# Substitutions at an antibody interface with alanine aminotransferase

The target was alanine aminotransferase from Bilateria.

Target sequence: MREESYELYKQERLTVVNRLKEKADLVSRLFNSVEGVQCNAVMGAMYAFPRIEIPKKAIEHAKSKNMAPDAFYCFQLLEKTGICVVPGSGFKQRPGTHHLRTTILPPVDQMKDMVEKFRTFHMSFLREWK

Starting antibody Fv, heavy chain (HC) and light chain (LC): VH: EVQLVQSGAEVKKPGESLKISCKGSGYTFGSYRTAWVRQMPGKGLEWMGMIAPGYDTERYSPSFQGQVTISADKSITTAYLQWSSLKASDTAMYYCARSNKGEGYALAYWGQGTLVTVSS VL: DIVMTQTPLSSPVTLGQPASISCRSSQSLEDLNGFDELSWLQQRPGQPPRLLIYKVSNRVSGVPDRFSGSGAGTDFTLKISRVEAEDVGVYYCMQTVDDPGTFGGGTKVEIK

Modelled complex:
Amino acid sequence: MREESYELYKQERLTVVNRLKEKADLVSRLFNSVEGVQCNAVMGAMYAFPRIEIPKKAIEHAKSKNMAPDAFYCFQLLEKTGICVVPGSGFKQRPGTHHLRTTILPPVDQMKDMVEKFRTFHMSFLREWK
Amino acid sequence: EVQLVQSGAEVKKPGESLKISCKGSGYTFGSYRTAWVRQMPGKGLEWMGMIAPGYDTERYSPSFQGQVTISADKSITTAYLQWSSLKASDTAMYYCARSNKGEGYALAYWGQGTLVTVSS
Amino acid sequence: DIVMTQTPLSSPVTLGQPASISCRSSQSLEDLNGFDELSWLQQRPGQPPRLLIYKVSNRVSGVPDRFSGSGAGTDFTLKISRVEAEDVGVYYCMQTVDDPGTFGGGTKVEIK
């Protein structure tokens, strides 16, 4: 079966890898467009770890509730937008930094929509806690 | 175009206070961190600290914690480095620099420097 | 605190010959996304520093391709394939996995 030859298999595998690379680059650019958010390009990963700035007052509030600041942020994000992400405090992150883990597996259109909802939430959060 | 323009050279005496400035333009000031870097005469670069002006957060390298104050005024897109009491050992070139998104948090844009001379 | 150690301190080079600068970190520079957060700066005499390379090997736009970076983990190298007169200056490695980061001690490149 020539259409399922070894060379066709190799070509299909490369196409999938290239699409993952393109999506990772797009997601990174989308997050980087948000004020106070920095995201490295992620090649071959199923997740992105955008770094977020959290206002001082929100950090203090989260600590008064015995919560990590990015966990507090993630609960607010979930409650207000339905977006579910994992706070970076559950990972090996440097002290004083805050991150979210989000999947990049959804289709491009869904990722664009998610980042726009995230942007709106982030700007509202900044206004509330500044 | 992104630009960082620093205040002019200063000649001061020990014990005097000083506040130098770094005005950013061509970008959304609150979206990016601004770093301060010291270079003593004939020496290398030392990272003093950073500020995120839109978030009222700042962080210092350990050797500079408590020695200087880093602040910003978002309304005029300006970051500041401040001493309450200068020492002769504060004689140096001081640079501000802005981090860049998606480039490993590298310091991609630099001010022209402010020479501070502290002598009797 | 991540200590960045550069060698050599001074690199006198004949015009047109290669130069190689080493940077070693006391800890891994890999971030949560799996990238090494290592950059190279150039400071020409009397000028502010200039970013040459970020994330180990990515040249900033306008940087000549005779500059290349390599390495991983704790060991990194900047190479200049053919040193030109305009390359005279001091080169620094810089890590940004910490907040704030740190610089190496610098390597002076000069024409002998």

All structures and binding effects were computed rather than measured.

## CDR-L1 and the surroundings of target R51

With LC F35L (each chain numbered sequentially), the binder was predicted to hold the target more tightly. In CDR-L1, phenylalanine had rested against target A41 and V42, whereas leucine lay against N40 and A41. The smaller side chain may have fitted this loop better, although HC Y55 lost a hydrogen bond to the target G36 backbone. This mutant became the parent.

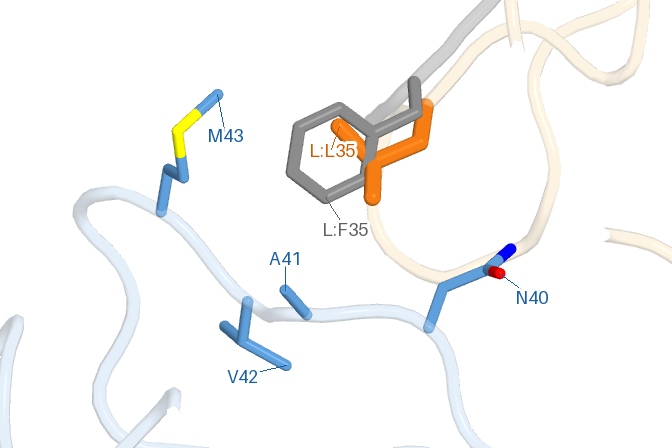
LC F35L beside target N40, A41, V42 and M43, with the old side chain gray, the new one orange and target residues blue. Each close-up shows one of several predicted models, with close polar atoms joined by dashes; only those that persist from model to model count as bonds in the text.

The mutant combining HC R33Y, T57D and Y105R, modelled in complex with the target, seemed a far weaker binder. HC 33 exchanged its salt bridge with target E53 for a hydrogen bond. HC D57 sat near target E53 and HC R105 near target R51, suggesting repulsion between like charges, though the individual effects were not separated.

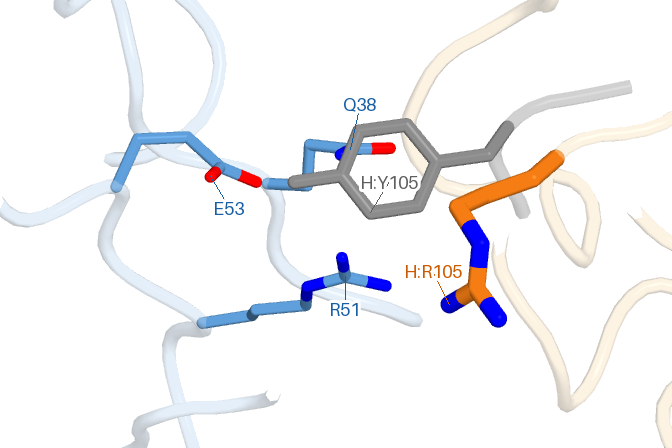
HC Y105R with target Q38, R51 and E53.

As for HC E58D with LC L35V, the binder ended up binding better in the prediction. The shorter acid in CDR-H2 lost a salt bridge to target K56, the valine kept contact with target N40 but not A41, and HC Y105 gained a hydrogen bond to target E53. Neither substitution could be credited alone, and both were carried forward.

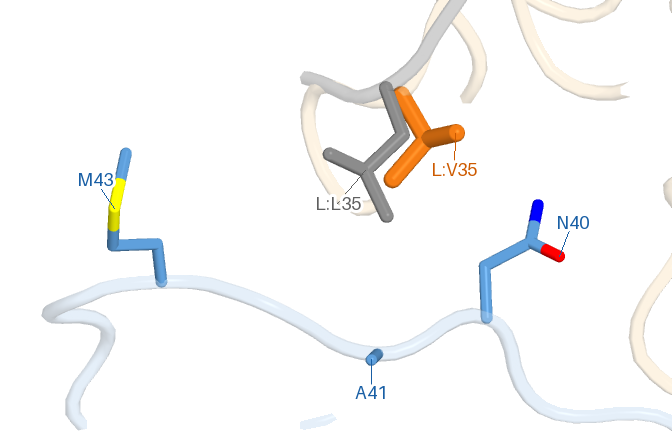
LC L35V with target N40, A41 and M43.

Adding LC D99G to the parent was expected to make binding much weaker. The CDR-L3 aspartate had formed a salt bridge with target R51, whereas glycine made no lasting contact. That charge pair was probably important, although glycine may also have loosened the loop.

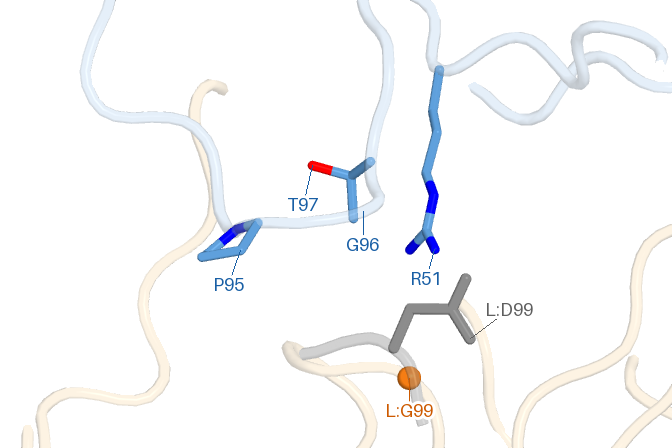
LC D99G with target R51, P95, G96 and T97.

## The heavy chain beside target Q38 and E53

With HC Y105D and LC L29Q, the modelled binder appeared to bind less tightly. The CDR-H3 tyrosine had lain against target Q38 and R51 and hydrogen-bonded to E53. Aspartate instead formed a hydrogen bond to Q38 and a salt bridge to R51, while LC 29 lost a faint contact with target R94. The new charge pair apparently did not offset the losses.

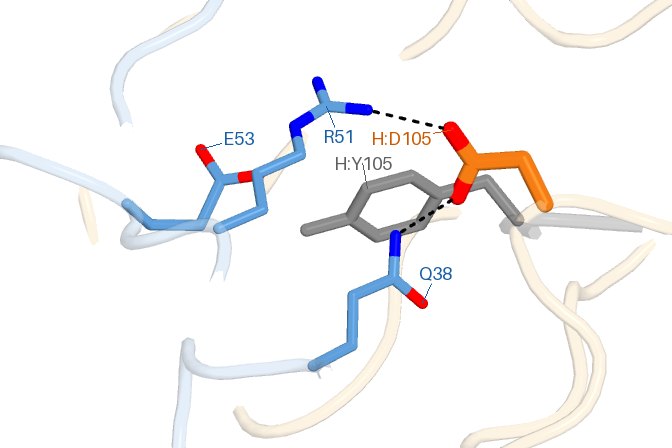
HC Y105D with target Q38, R51 and E53.

The HC A52V mutant was seemingly a weaker binder in the computed complex. This CDR-H2 alanine had only grazed target E53, and valine pressed against it. E53 gained a salt bridge with HC R59 but lost its hydrogen bond with HC Y105, so the added bulk may have rearranged its partners unfavorably.

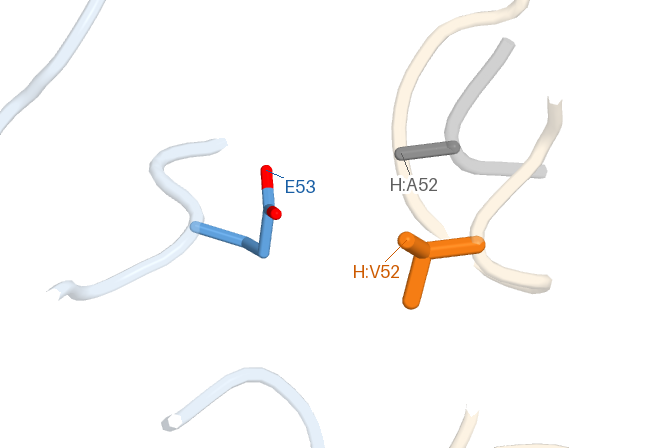
HC A52V with target E53.

As for HC Y105E, predicted binding ended up worse. Glutamate touched and hydrogen-bonded to target Q38 but lacked the tyrosine's contacts with R51 and E53. Together with the arginine and aspartate mutants, this suggested that the site suited an aromatic ring better than a charge of either sign.

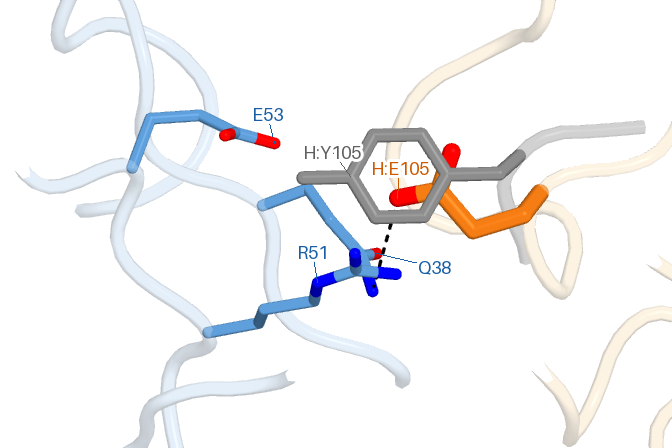
HC Y105E with target Q38, R51 and E53.

## Light-chain loops facing target N40 and R94

Adding LC D31H and V97E was expected to weaken binding greatly. In the parent, LC D31 hydrogen-bonded to target N40 and LC V97 leaned on target R94. The mutant could not be placed reliably on the target, so its contacts offered no explanation.

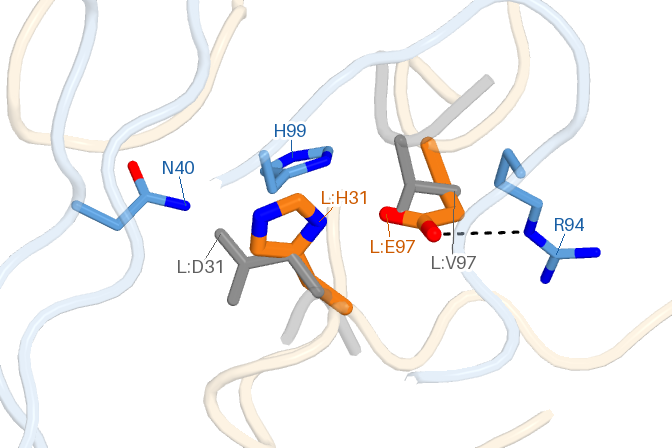
LC V97E and D31H with target N40, R94 and H99.

## Heavy-chain loops around target E35 and E53

With HC G30A, Y55S and G104R, the binder was predicted to bind far less tightly. HC Y55 in CDR-H2 had nestled among target G36, E53, I54, P55 and L126, while the glycines made little or no contact. Serine probably could not fill the ring's space, but the mutant's placement was uncertain and the cause remained unresolved.

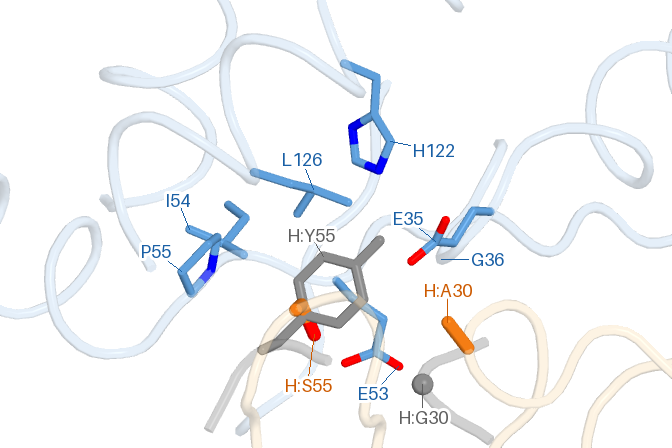
HC Y55S and G30A with target E35, G36, E53, I54, P55, H122 and L126.

The HC R33Y mutant, modelled with the target, seemed a much weaker binder. Tyrosine in CDR-H1 touched and hydrogen-bonded to target E53 but could not reproduce the arginine's salt bridge. Although HC R59 now paired with E53, it also lay near the like-charged target R51. Arginine thus appeared valuable at HC 33, and its loss may have contributed to the earlier result with HC T57D and Y105R.

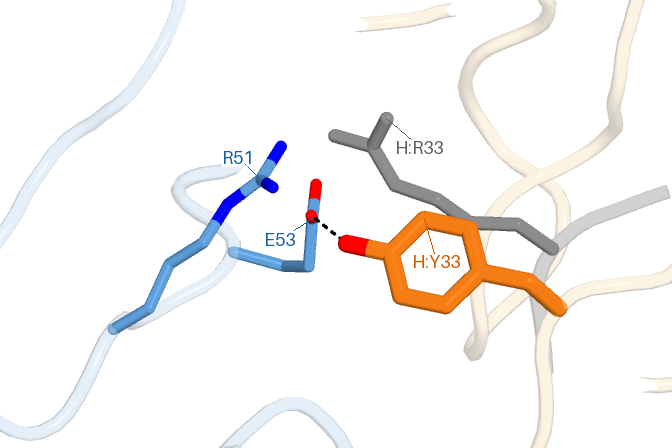
HC R33Y with target R51 and E53.

As for HC Y55H, the binder ended up with far worse computed binding. Histidine retained only the contact with target L126. The rest of the tyrosine's packing disappeared, along with hydrogen bonds to target H122 and the backbones of E35 and K56. Like serine, histidine was probably too small to span this site.

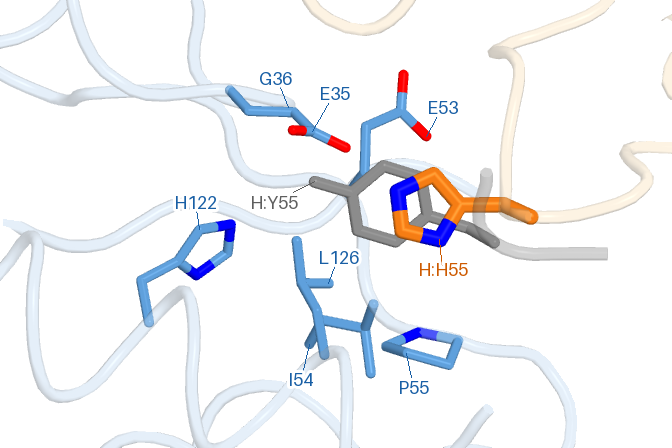
HC Y55H with target E35, G36, E53, I54, P55, H122 and L126.

Adding HC G54N, D58E and G102N was predicted to make binding much tighter. Both glycines had only brushed the target. HC N54 in CDR-H2 now hydrogen-bonded to target E35, and HC N102 in CDR-H3 lay against target N32 and bonded to its backbone. The restored HC E58 scarcely reached target K56. HC Y55 and K101 also gained hydrogen bonds, to target E35 and the V37 backbone respectively. This polar network plausibly outweighed the bonds lost elsewhere, though no substitution was isolated. All three entered the parent.

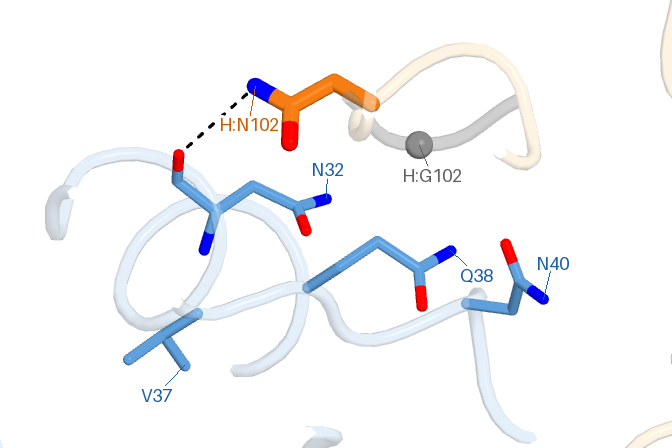
HC G102N with target N32, V37, Q38 and N40.

## Polar contacts at target N32, N40 and R94

With LC K55N, the modelled binder appeared to hold the target far less tightly. The CDR-L2 lysine had hydrogen-bonded to target N40, which the shorter asparagine presumably could not reach. HC Y55 and K101 also lost hydrogen bonds to target E35 and V37, suggesting a wider shift of the interface.

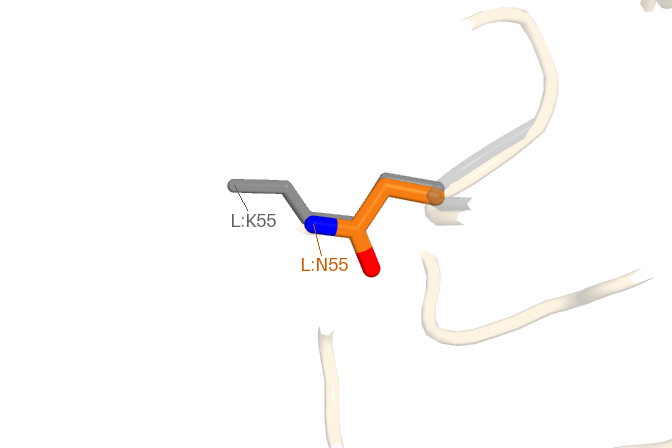
LC K55N, with the parent laid onto the mutant's pose and no target residue close enough to be drawn.

The mutant carrying HC T57Y and LC D98Y seemed a far weaker binder when modelled. HC T57 had rested on target K56, whereas tyrosine only skimmed G96. LC Y98 still touched target R94 but without the aspartate's salt bridge, and HC N102 lost its hold on target N32. Either substitution could have been responsible.

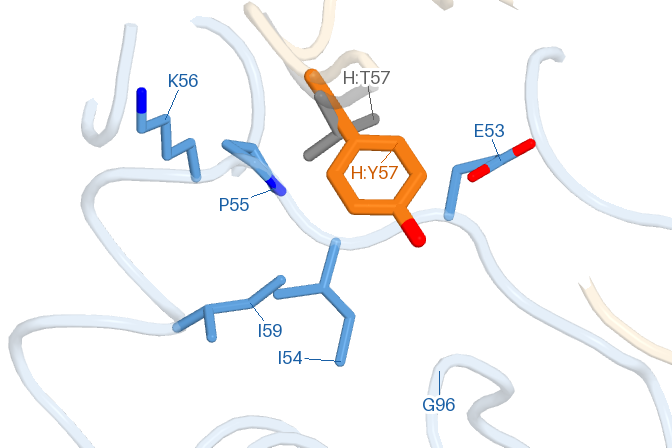
HC T57Y with target E53, I54, P55, K56, I59 and G96.

As for HC N100D with N102H, predicted binding ended up worse. HC 100 made no stable target contact in either form. Histidine at HC 102 lost the asparagine's hydrogen bond to the target N32 backbone and most of its packing there. This was the more visible explanation, but an effect of the new charge in CDR-H3 was not excluded.

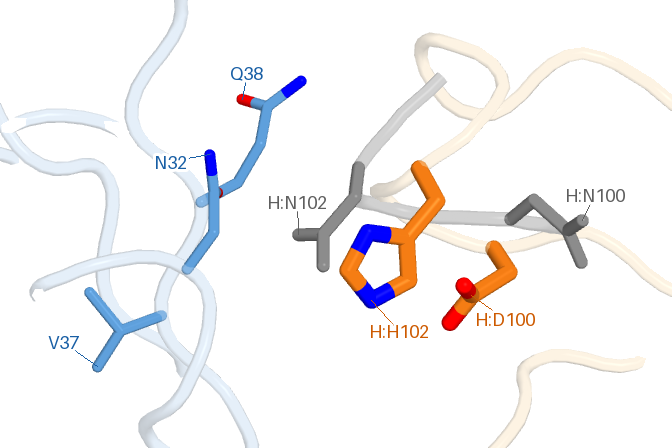
HC N102H and N100D with target N32, V37 and Q38.

Adding HC N54I with LC E37R and D98N was expected to make binding far weaker. The parent residues had formed hydrogen bonds to target E35 and N40 and a salt bridge to R94, respectively. The substitutions removed a polar amide, reversed one charge and neutralized another, but no dependable complex emerged to show which mattered.

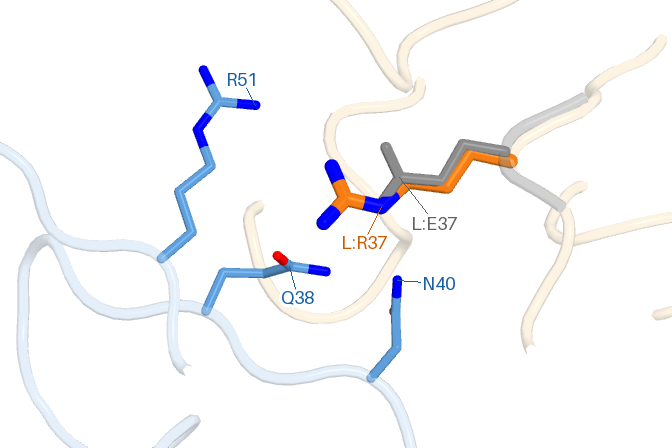
LC E37R with target Q38, N40 and R51, the mutant laid onto the parent's pose.

With HC R33K, LC N33Y and LC K55L, the binder was computed to bind much less tightly. HC K33 kept the salt bridge to target E53. LC Y33 kept the hydrogen bond to the target F49 backbone while trading contact with V42 for C39 and N40. LC L55 lost the bond to target N40, a plausible contributor given the LC K55N result.

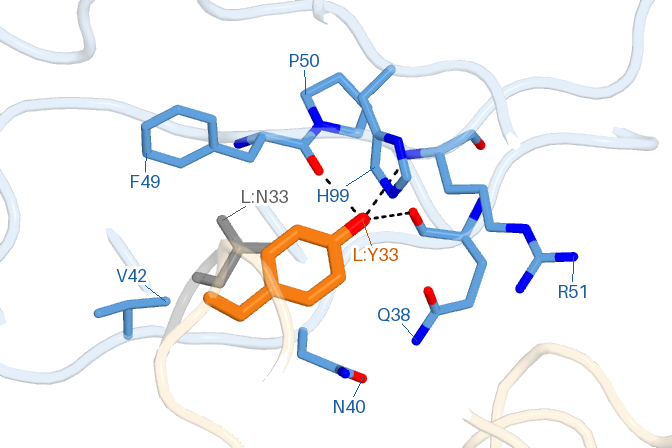
LC N33Y with target Q38, N40, V42, F49, P50, R51 and H99.

## The interface as a whole

The best design carried HC G54N, HC G102N and LC F35V, with HC 58 back at its original glutamate. It was predicted to bind far better than the starting Fv, and its interface was modelled with confidence.

Final sequences: VH: EVQLVQSGAEVKKPGESLKISCKGSGYTFGSYRTAWVRQMPGKGLEWMGMIAPNYDTERYSPSFQGQVTISADKSITTAYLQWSSLKASDTAMYYCARSNKNEGYALAYWGQGTLVTVSS VL: DIVMTQTPLSSPVTLGQPASISCRSSQSLEDLNGVDELSWLQQRPGQPPRLLIYKVSNRVSGVPDRFSGSGAGTDFTLKISRVEAEDVGVYYCMQTVDDPGTFGGGTKVEIK

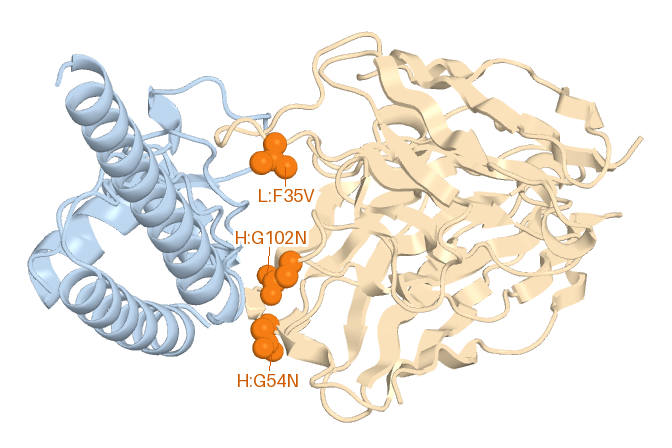
The whole final complex, with the target pale blue, the binder pale orange and side chains that differ from the start as orange spheres.

The predictions favored tyrosine at HC 55, spanning the target surface from G36 to L126, and at HC 105, against target Q38 and R51. They also favored arginine at HC 33 opposite target E53, aspartate at LC 99 opposite target R51, and lysine at LC 55 reaching target N40. A smaller aliphatic residue was preferred to phenylalanine at LC 35. On evidence from combined substitutions only, they favored asparagines at HC 54 and HC 102, bonding to target E35 and N32, and aspartate at LC 98, pairing with target R94.

They disfavored added bulk at HC 52, a charge at HC 105, smaller side chains at HC 55 or LC 55, and neutral replacements for the charged partners of target R51 and E53.